A nanobody against a DUF1830 protein from Microcystis

The nanobody covered a surface of the Microcystis DUF1830 domain-containing protein formed by several strands, a short helix and the end of the chain. Hydrophobic side chains lay there beside lysines and glutamates. All structures and outcomes described here were computed, and none was measured.

Target sequence: MSNATVNQAIINCVYVNSTEKTAILKNNFDLIGQRRERVVEVGEKIFFKAPEWGHLEIFTYEMATMILEDRIPCRELAI

Starting nanobody: QVQLVESGGGLVQPGGSLRLSCAASGIEGLKYSAGWYRQAPGKQRELVARSFSYGGIYYADSVKGRFTISRDNDKSTVYLQMNSLKPEDTAVYYCNIDYVDDEYDTFEESWGQGTQVTVSS

Co-folded model of the target and the binder:
């Protein structure tokens, strides 16, 4: 598998925080020029690039404990 | 450049139906994510439904089973079918489209001016 194939599979995505809490987003991939962890406030959106195989993990805090709320295939957030 | 024209709002009795339309111009040939937001007086704007290019769909819990988002890519039009309407659905509904500008590879968004939906006896 070549890096060129992975680069050709990059998709443009949007996440909207529709939860009632601040969301901490973590990528299962690393792309140059893009943070692996982002914070998205309630009702805000964030644009990002991802490989088609990528996943986005959504965390929130409950009483100082970080809770995994969802794991979303990035292709389901594709623009 | 991208312009959105919303239609289909109005006054309806509880239990009634409305179909909102959002016609996009300037988006031909572009991939886009589209959605509907609403804002009631004194409340924050909230995401109601969103349709993604590869088939992902989001619905707010308050509208699941009652609202259906769909799109006609050939007409660059996004629809929100609203059934079993309730007074709490009263709001201004806004169409939103997110896309990437092919020339500059930049994320862009466009918003409609809104259409009023009023559910009242």
């Amino acid at each position: 598998m070549s890096n060129a194939t992975v680069n050709q599979a990059i998709i443009n995505c949007v996440y909207v925080n529709s939860t009632e809490k601040t969301a901490i987003l973590k990528n299962n991939f690393d792309l140059i020029g893009q943070r692996r962890e982002r914070v998205v406030e309630v009702g805000e959106k964030i644009f990002f690039k991802a490989p088609e195989w990528g996943h986005l993990e959504i965390f929130t805090y409950e009483m100082a404990t970080m809770i995994l709320e969802d794991r979303i295939p990035c292709r389901e957030l594709a623009i | 450049q991208v312009q959105l024209v919303e239609s289909g709002g109005g006054l309806v009795q509880p239990g009634g139906s409305l179909r909102l339309s959002c016609a996009a111009s300037g988006i031909e040939g572009l991939k886009y994510s589209a959605g509907w937001y609403r804002q009631a007086p004194g409340k924050q704007r909230e995401l109601v439904a969103r349709s993604f290019s590869y088939g992902g769909i989001y619905y707010a819990d308050s509208v699941k089973g009652r609202f259906t988002i769909s799109r006609d890519n050939d007409k660059s039009t996004v629809y929100l079918q609203m059934n079993s309407l309730k007074p709490e659905d009263t709001a201004v509904y806004y169409c939103n489209i997110d896309y990437v500008d092919d020339e500059y590879d930049t994320f862009e968004e466009s918003w409609g001016q809104g259409t009023q939906v009023t559910v009242s006896s």

Residues are numbered sequentially along each chain, without an antibody numbering scheme. All mutations were in the binder, and each variant was made from the running best and compared with it.

The first variant combined S to V at position 33, G to L at position 56 and F to G at position 107. S33 had rested on target I79, G56 had grazed target E76, and F107 had covered target N12, F47, F48 and I79. The modelled interface improved, and this became the running best. V33 stayed on target I79, plausibly a better hydrophobic match, while L56 and G107 made only faint contact. Binder Y54 gained a hydrogen bond to the backbone of target E76. No single mutation could be credited.

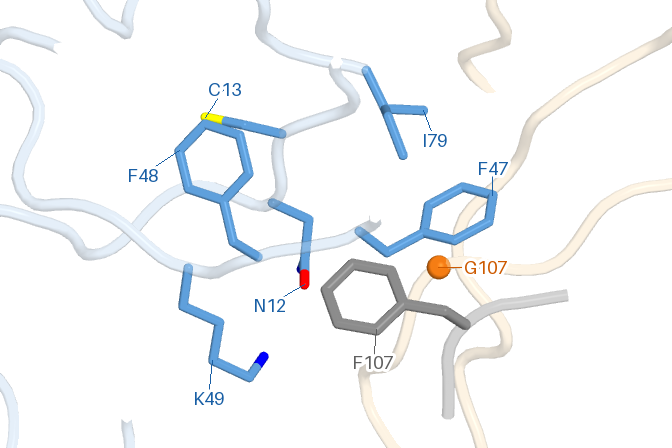
F to G at position 107 near target N12, F47, F48 and I79, with the old side chain gray, the new one orange and target residues blue. Each close-up shows one of several predicted models, with close polar atoms joined by dashes; the text follows the consensus of the predictions, so the two can differ.

Next came F to Y at position 52, which lay against target L77, and E to D at position 109, which formed a salt bridge with target K45. The modelled interface was essentially unchanged, and neither mutation was kept. Both contacts survived, suggesting that these sites tolerated an added hydroxyl and a shorter acid.

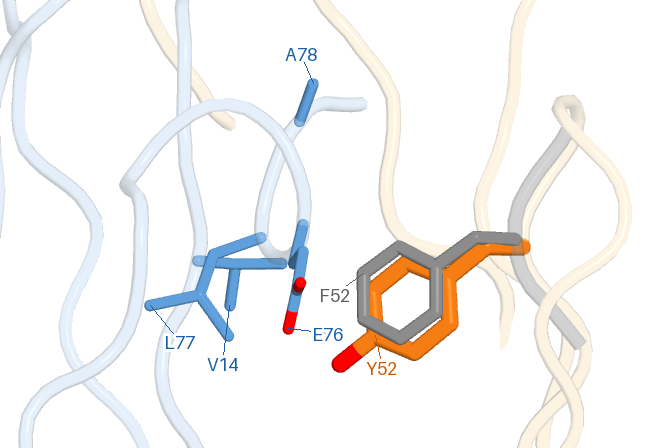
F to Y at position 52, with target V14, E76, L77 and A78.

F to I at position 52 was then paired with D to E at position 105. Besides the contact of F52 with target L77, this involved hydrogen bonds from D105 to target N12 and K49 and its salt bridge with that lysine. The modelled interface deteriorated. I52 no longer reached target L77, and E105 made backbone hydrogen bonds but no salt bridge. Ring shape and acid length may both have mattered.

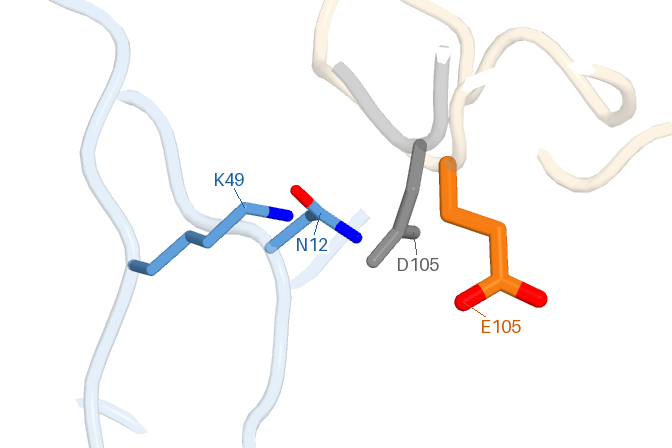
D to E at position 105, with target N12 and K49.

Another variant carried R to N at position 50 and Y to N at position 99. R50 had leaned on target V16, close to the like charge of target K45, and Y99 had brushed target I79. The modelled interface deteriorated sharply. No reliable binding arrangement emerged, leaving the responsibility of each mutation unclear.

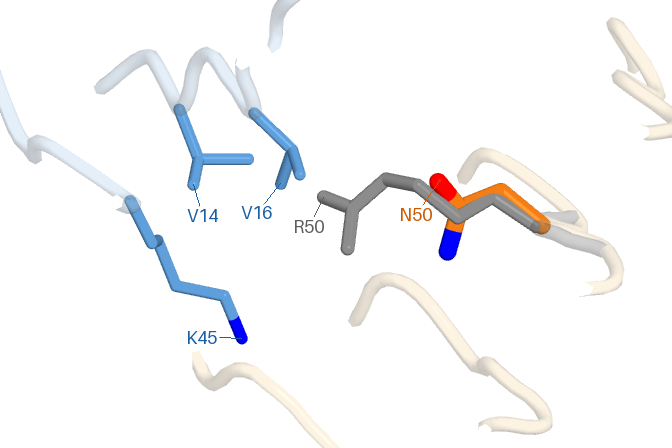
R to N at position 50, overlaid on the earlier pose, with target V14, V16 and K45.

In CDR1, L to I at position 30 joined K to E at position 31 and V to S at position 33. L30 had no consistent target contact, K31 grazed target I79, and V33 packed against it. A large deterioration of the modelled interface followed, with no dependable placement of the binder. Serine 33 had been workable in the starting design, so the charge reversal or an altered loop shape may have contributed.

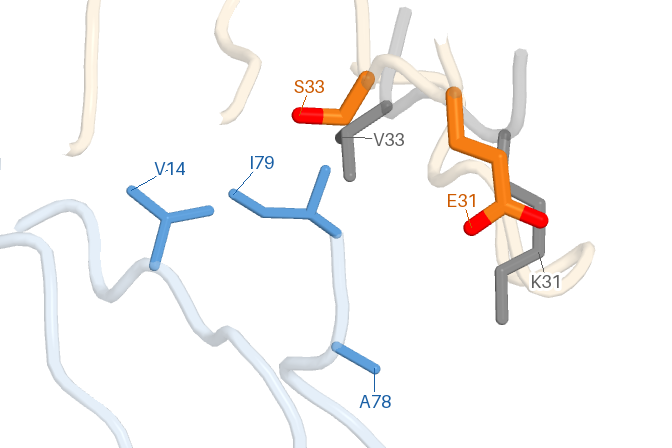
V to S at position 33 and K to E at position 31, with target V14, A78 and I79.

V to L at position 33, on target I79, was tried with L to N at position 56, at the fringe of target E76. The modelled interface held level, and the running best stayed. L33 still packed on target I79, while N56 had no steady partner. There seemed to be room for a larger hydrophobic residue at 33, without evident benefit.

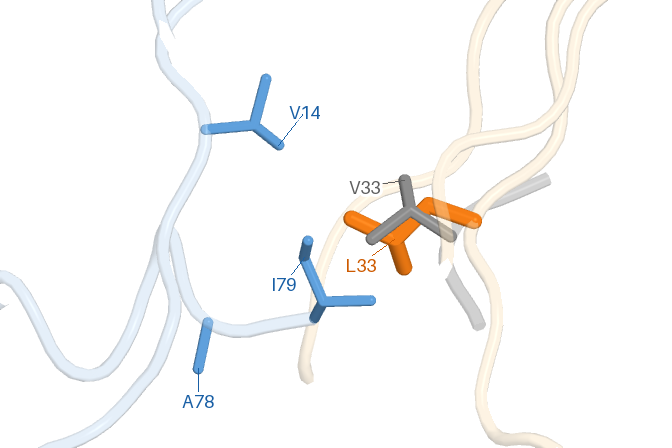
V to L at position 33, with target V14, A78 and I79.

The following variant made D to E at position 102, which had no steady contact, and G to F at position 107, which skimmed target N12, F47 and I79. Little changed in the standing of the modelled interface, and neither was retained. The restored ring packed broadly, including on target F48 and K49, but binder D105 lost its hydrogen bonds to target N12 and K49. Added packing may have been offset by lost polar contacts.

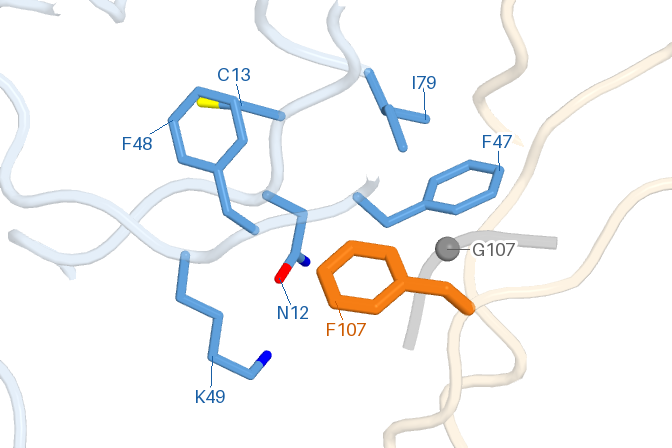
G to F at position 107, with target N12, F47, F48, K49 and I79.

K to S at position 31 was combined with R to N at position 50. The lysine had lightly touched target I79, and the arginine had lain on target V16 near target K45. The modelled interface improved, giving a new running best. S31 hydrogen-bonded to the backbone of target I79, and N50 removed a likely repulsion at the cost of some packing. Either could explain the gain. The result also cast suspicion on position 99 in the earlier variant containing N50.

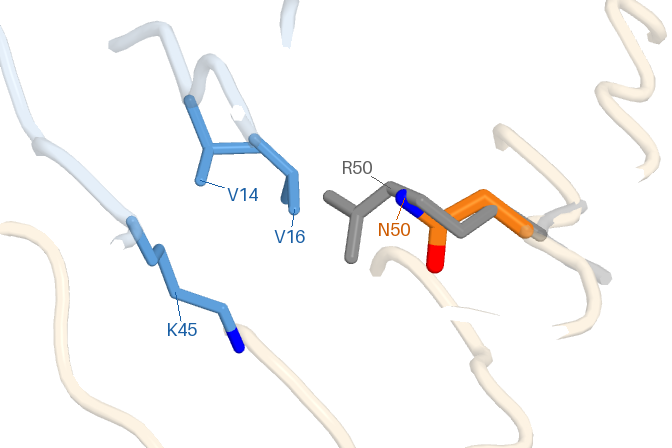
R to N at position 50, with target V14, V16 and K45.

Two tyrosines were replaced next, by Y to G at position 32 and Y to L at position 58. Y32 had only brushed target I79, whereas Y58 packed on target S18 and hydrogen-bonded to it. This time the modelled interface deteriorated. L58 lost hold of target S18, and binder S31 lost its backbone partner. Leucine lacks tyrosine's reach and hydroxyl, and glycine may have loosened CDR1.

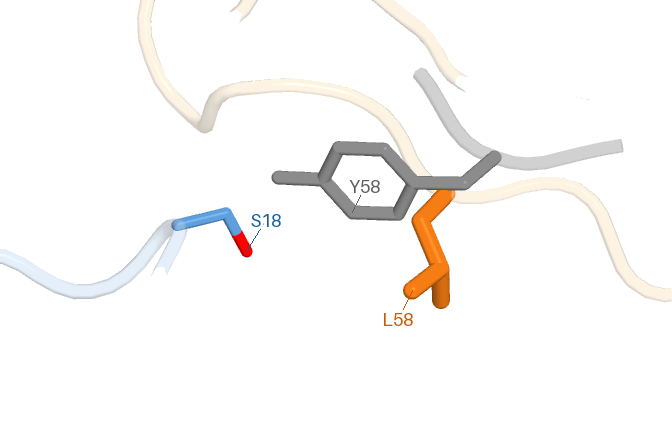
Y to L at position 58, with target S18.

A CDR3 variant brought together Y to G at position 99, D to R at position 105 and T to D at position 106. Y99 and T106 had marginal contacts with target I79 and N12, respectively, and D105 bonded to target N12 and K49. The modelled interface deteriorated greatly, and the binder's position became uncertain. Arginine facing target K49 would turn attraction into repulsion, although the other mutations could also have contributed.

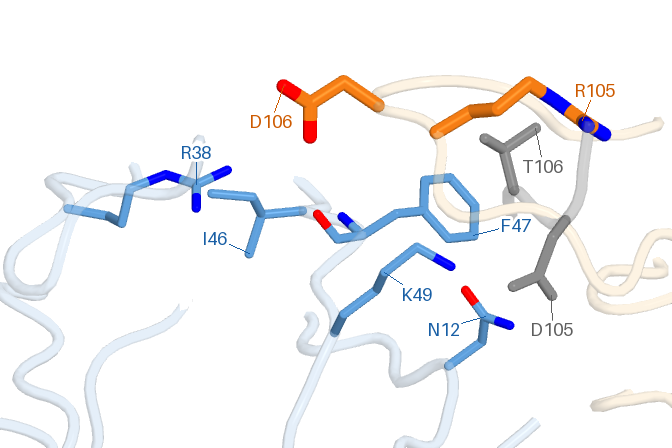
D to R at position 105 and T to D at position 106, overlaid on the earlier pose, with target N12, F47 and K49.

S to L at position 31 came with V to I at position 33 and E to L at position 108. S31 had bonded to the backbone of target I79, V33 had packed on that residue, and E108 had grazed target F47. The modelled interface deteriorated severely, with no trustworthy pose. Leucine cannot supply serine's side-chain hydrogen bond, and the extra bulk may have crowded the end of the target chain.

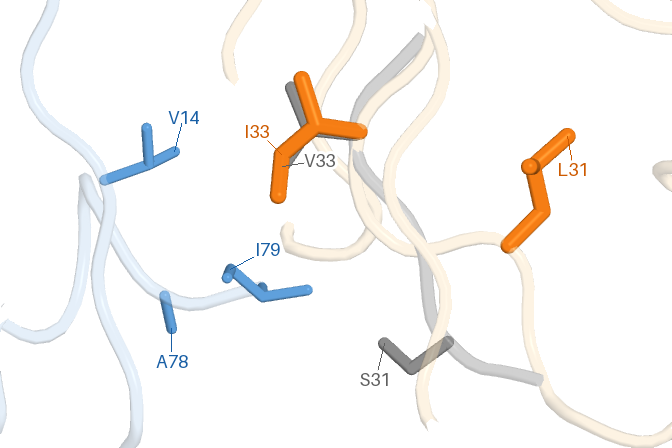
V to I at position 33 and S to L at position 31, with target V14, A78 and I79.

F to Y at position 52 returned alongside L to E at position 56 and D to T at position 105. The old residues had met target L77, the edge of target E76, and target N12 and K49, respectively. The deterioration of the modelled interface was large. Y52 kept its packing, but E56 pressed a negative charge against target E76, and T105 retained only a backbone hydrogen bond to target K49. Since Y52 had been tolerated before, the two charge changes were the likelier causes.

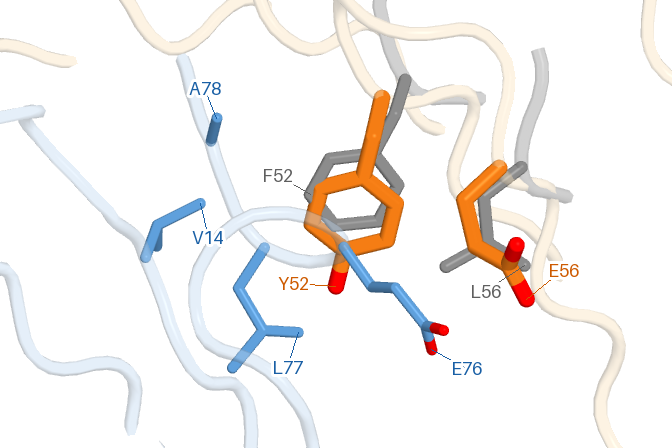
F to Y at position 52 and L to E at position 56, with target V14, E76, L77 and A78.

Y to I at position 99, on the margin of target I79, was joined to D to E at position 105, the partner of target N12 and K49. The modelled interface deteriorated steeply. E105 again missed the salt bridge and also lacked the bond to target N12. I99 grazed the target much as tyrosine had, so any cost there was not apparent from its contacts and might have involved loop support.

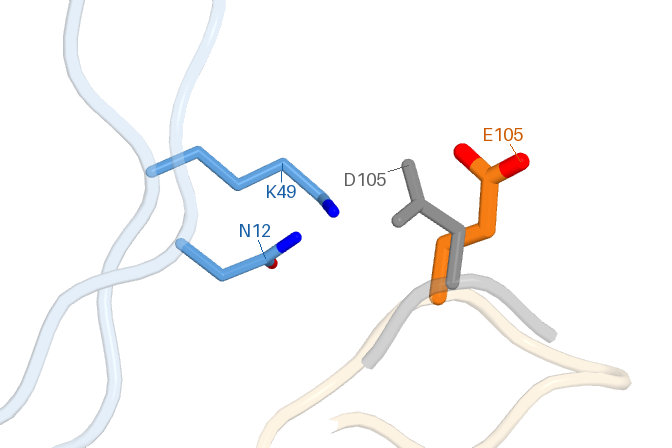
D to E at position 105, with target N12 and K49.

In CDR2, S to G at position 53 and L to G at position 56 removed side chains that lightly touched target I79 and E76. The modelled interface deteriorated. Neither glycine made steady contact, and binder Y58 lost its packing on target S18. A more flexible loop may have positioned its other residues less well.

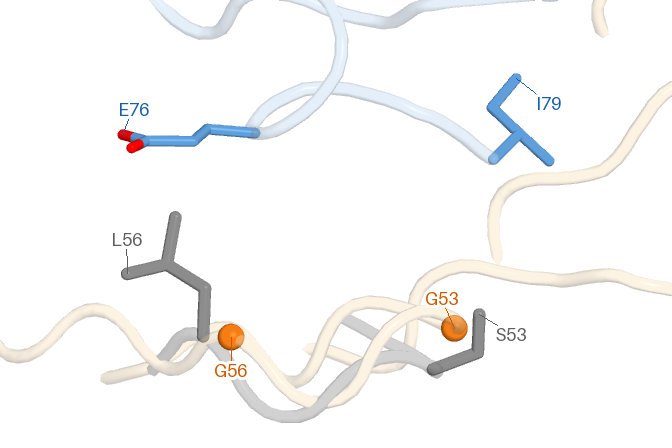
S to G at position 53 and L to G at position 56, with target E76 and I79.

Y to R at position 54 was tested with D to S at position 102. Y54 had packed on target E76 and A78 and bonded to the former's backbone, while D102 had no regular partner. The modelled interface improved, and both mutations entered the running best. R54 formed a salt bridge with target E52 and packed on target R75 and A78. Because S102 remained out of contact, the new charge pair was the likelier source, although it was not tested alone.

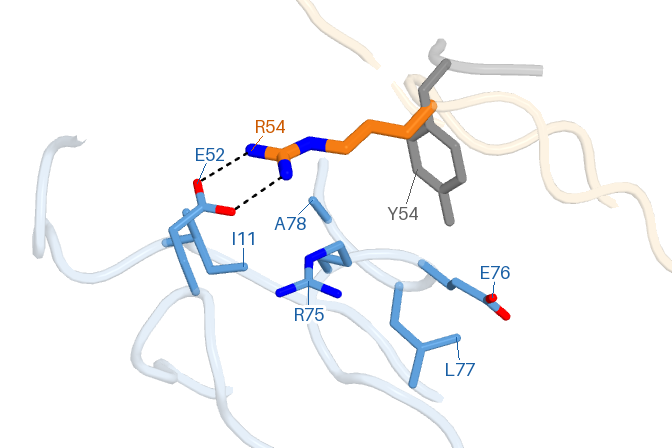
Y to R at position 54, with target I11, E52, R75 and A78.

F to L at position 52 accompanied E to A at position 108. F52 now lay on target V14 and L77, and E108 just touched target F47. A deterioration of the modelled interface resulted. A108 kept its faint contact, but L52 lost both hydrophobic partners and only skimmed target E76. As with isoleucine, an aliphatic side chain seemed a poor substitute for the ring.

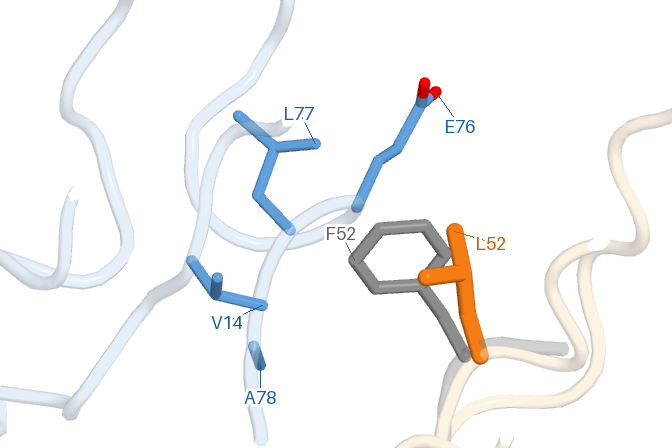
F to L at position 52, with target V14, E76, L77 and A78.

A further variant combined S to I at position 31, Y to G at position 58 and D to S at position 105. These residues had hydrogen-bonded to target I79, target S18, and target N12 and K49, respectively. The modelled interface deteriorated drastically, and no convincing complex was predicted. Altering widely separated polar anchors together was probably too much to absorb.

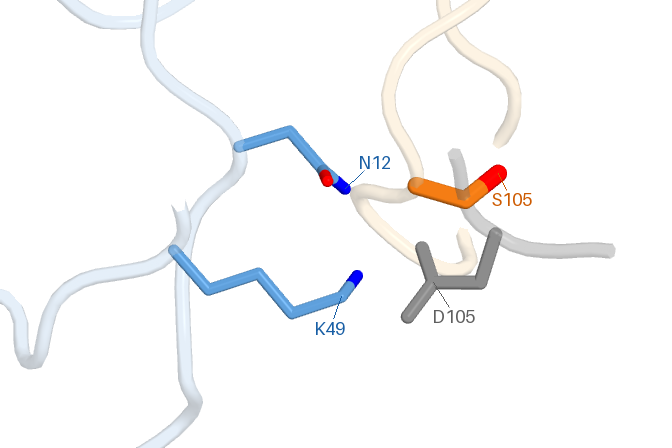
D to S at position 105, overlaid on the earlier pose, with target N12 and K49.

V to I at position 33 was also tried with D to I at position 98 and Y to D at position 99. V33 had packed on target V14 and I79, D98 had lain on target F47 and salt-bridged target K45, and Y99 had grazed target I79. The modelled interface deteriorated heavily, leaving the pose unresolved. Isoleucine cannot pair with lysine as aspartate does, but the blame could not be divided among the mutations.

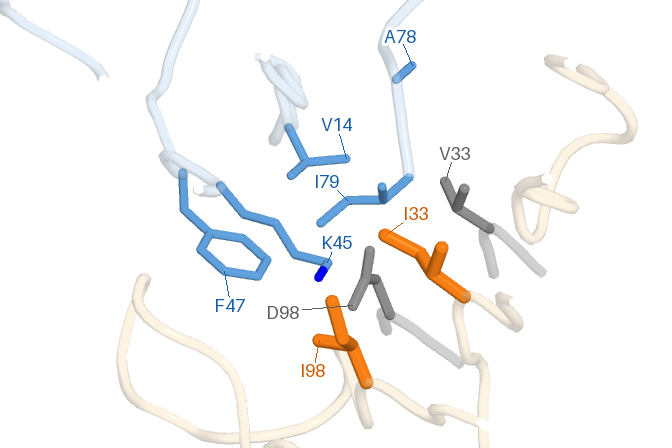
D to I at position 98 and V to I at position 33, with target V14, K45, F47 and I79.

The best design overall was the variant that introduced R54 and S102, which also carried S31, V33, N50, L56 and G107. Its modelled interface was confidently predicted and greatly improved over the start.

Final nanobody: QVQLVESGGGLVQPGGSLRLSCAASGIEGLSYVAGWYRQAPGKQRELVANSFSRGLIYYADSVKGRFTISRDNDKSTVYLQMNSLKPEDTAVYYCNIDYVDSEYDTGEESWGQGTQVTVSS

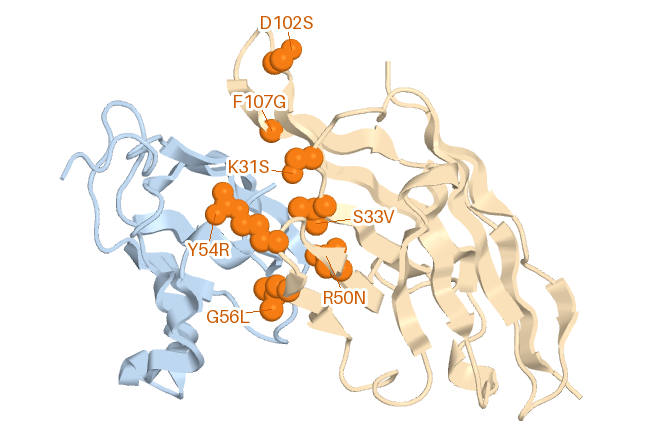
The final complex, with the target pale blue, the binder pale orange and side chains that differ from the start as orange spheres.

The predictions favored a hydrophobic centre surrounded by matched charges and hydrogen bonds. In the centre, target V14, L77 and I79 were best served by an aromatic ring at binder position 52 and valine or leucine at 33, with binder L47 on target V16 and binder V100 on target N12 and I79. Around it, binder D98 and an acid at 109 paired with target K45, aspartate at 105 with target K49, and arginine at 54 with target E52. Binder S31, S53, Y58 and N96 supplied hydrogen bonds to target I79, A78, S18 and K45, respectively. A large side chain at 107 was dispensable.

The predictions argued against like charges near target K45, K49 and E76, aliphatic residues at binder position 52, acidic or bulky hydrophobic residues at 31, and paired glycines at 53 and 56. Every variant that replaced binder D105 or Y99 fared worse, even though Y99 scarcely met the target. Since mutations always came in groups, these preferences remained inferences from combinations.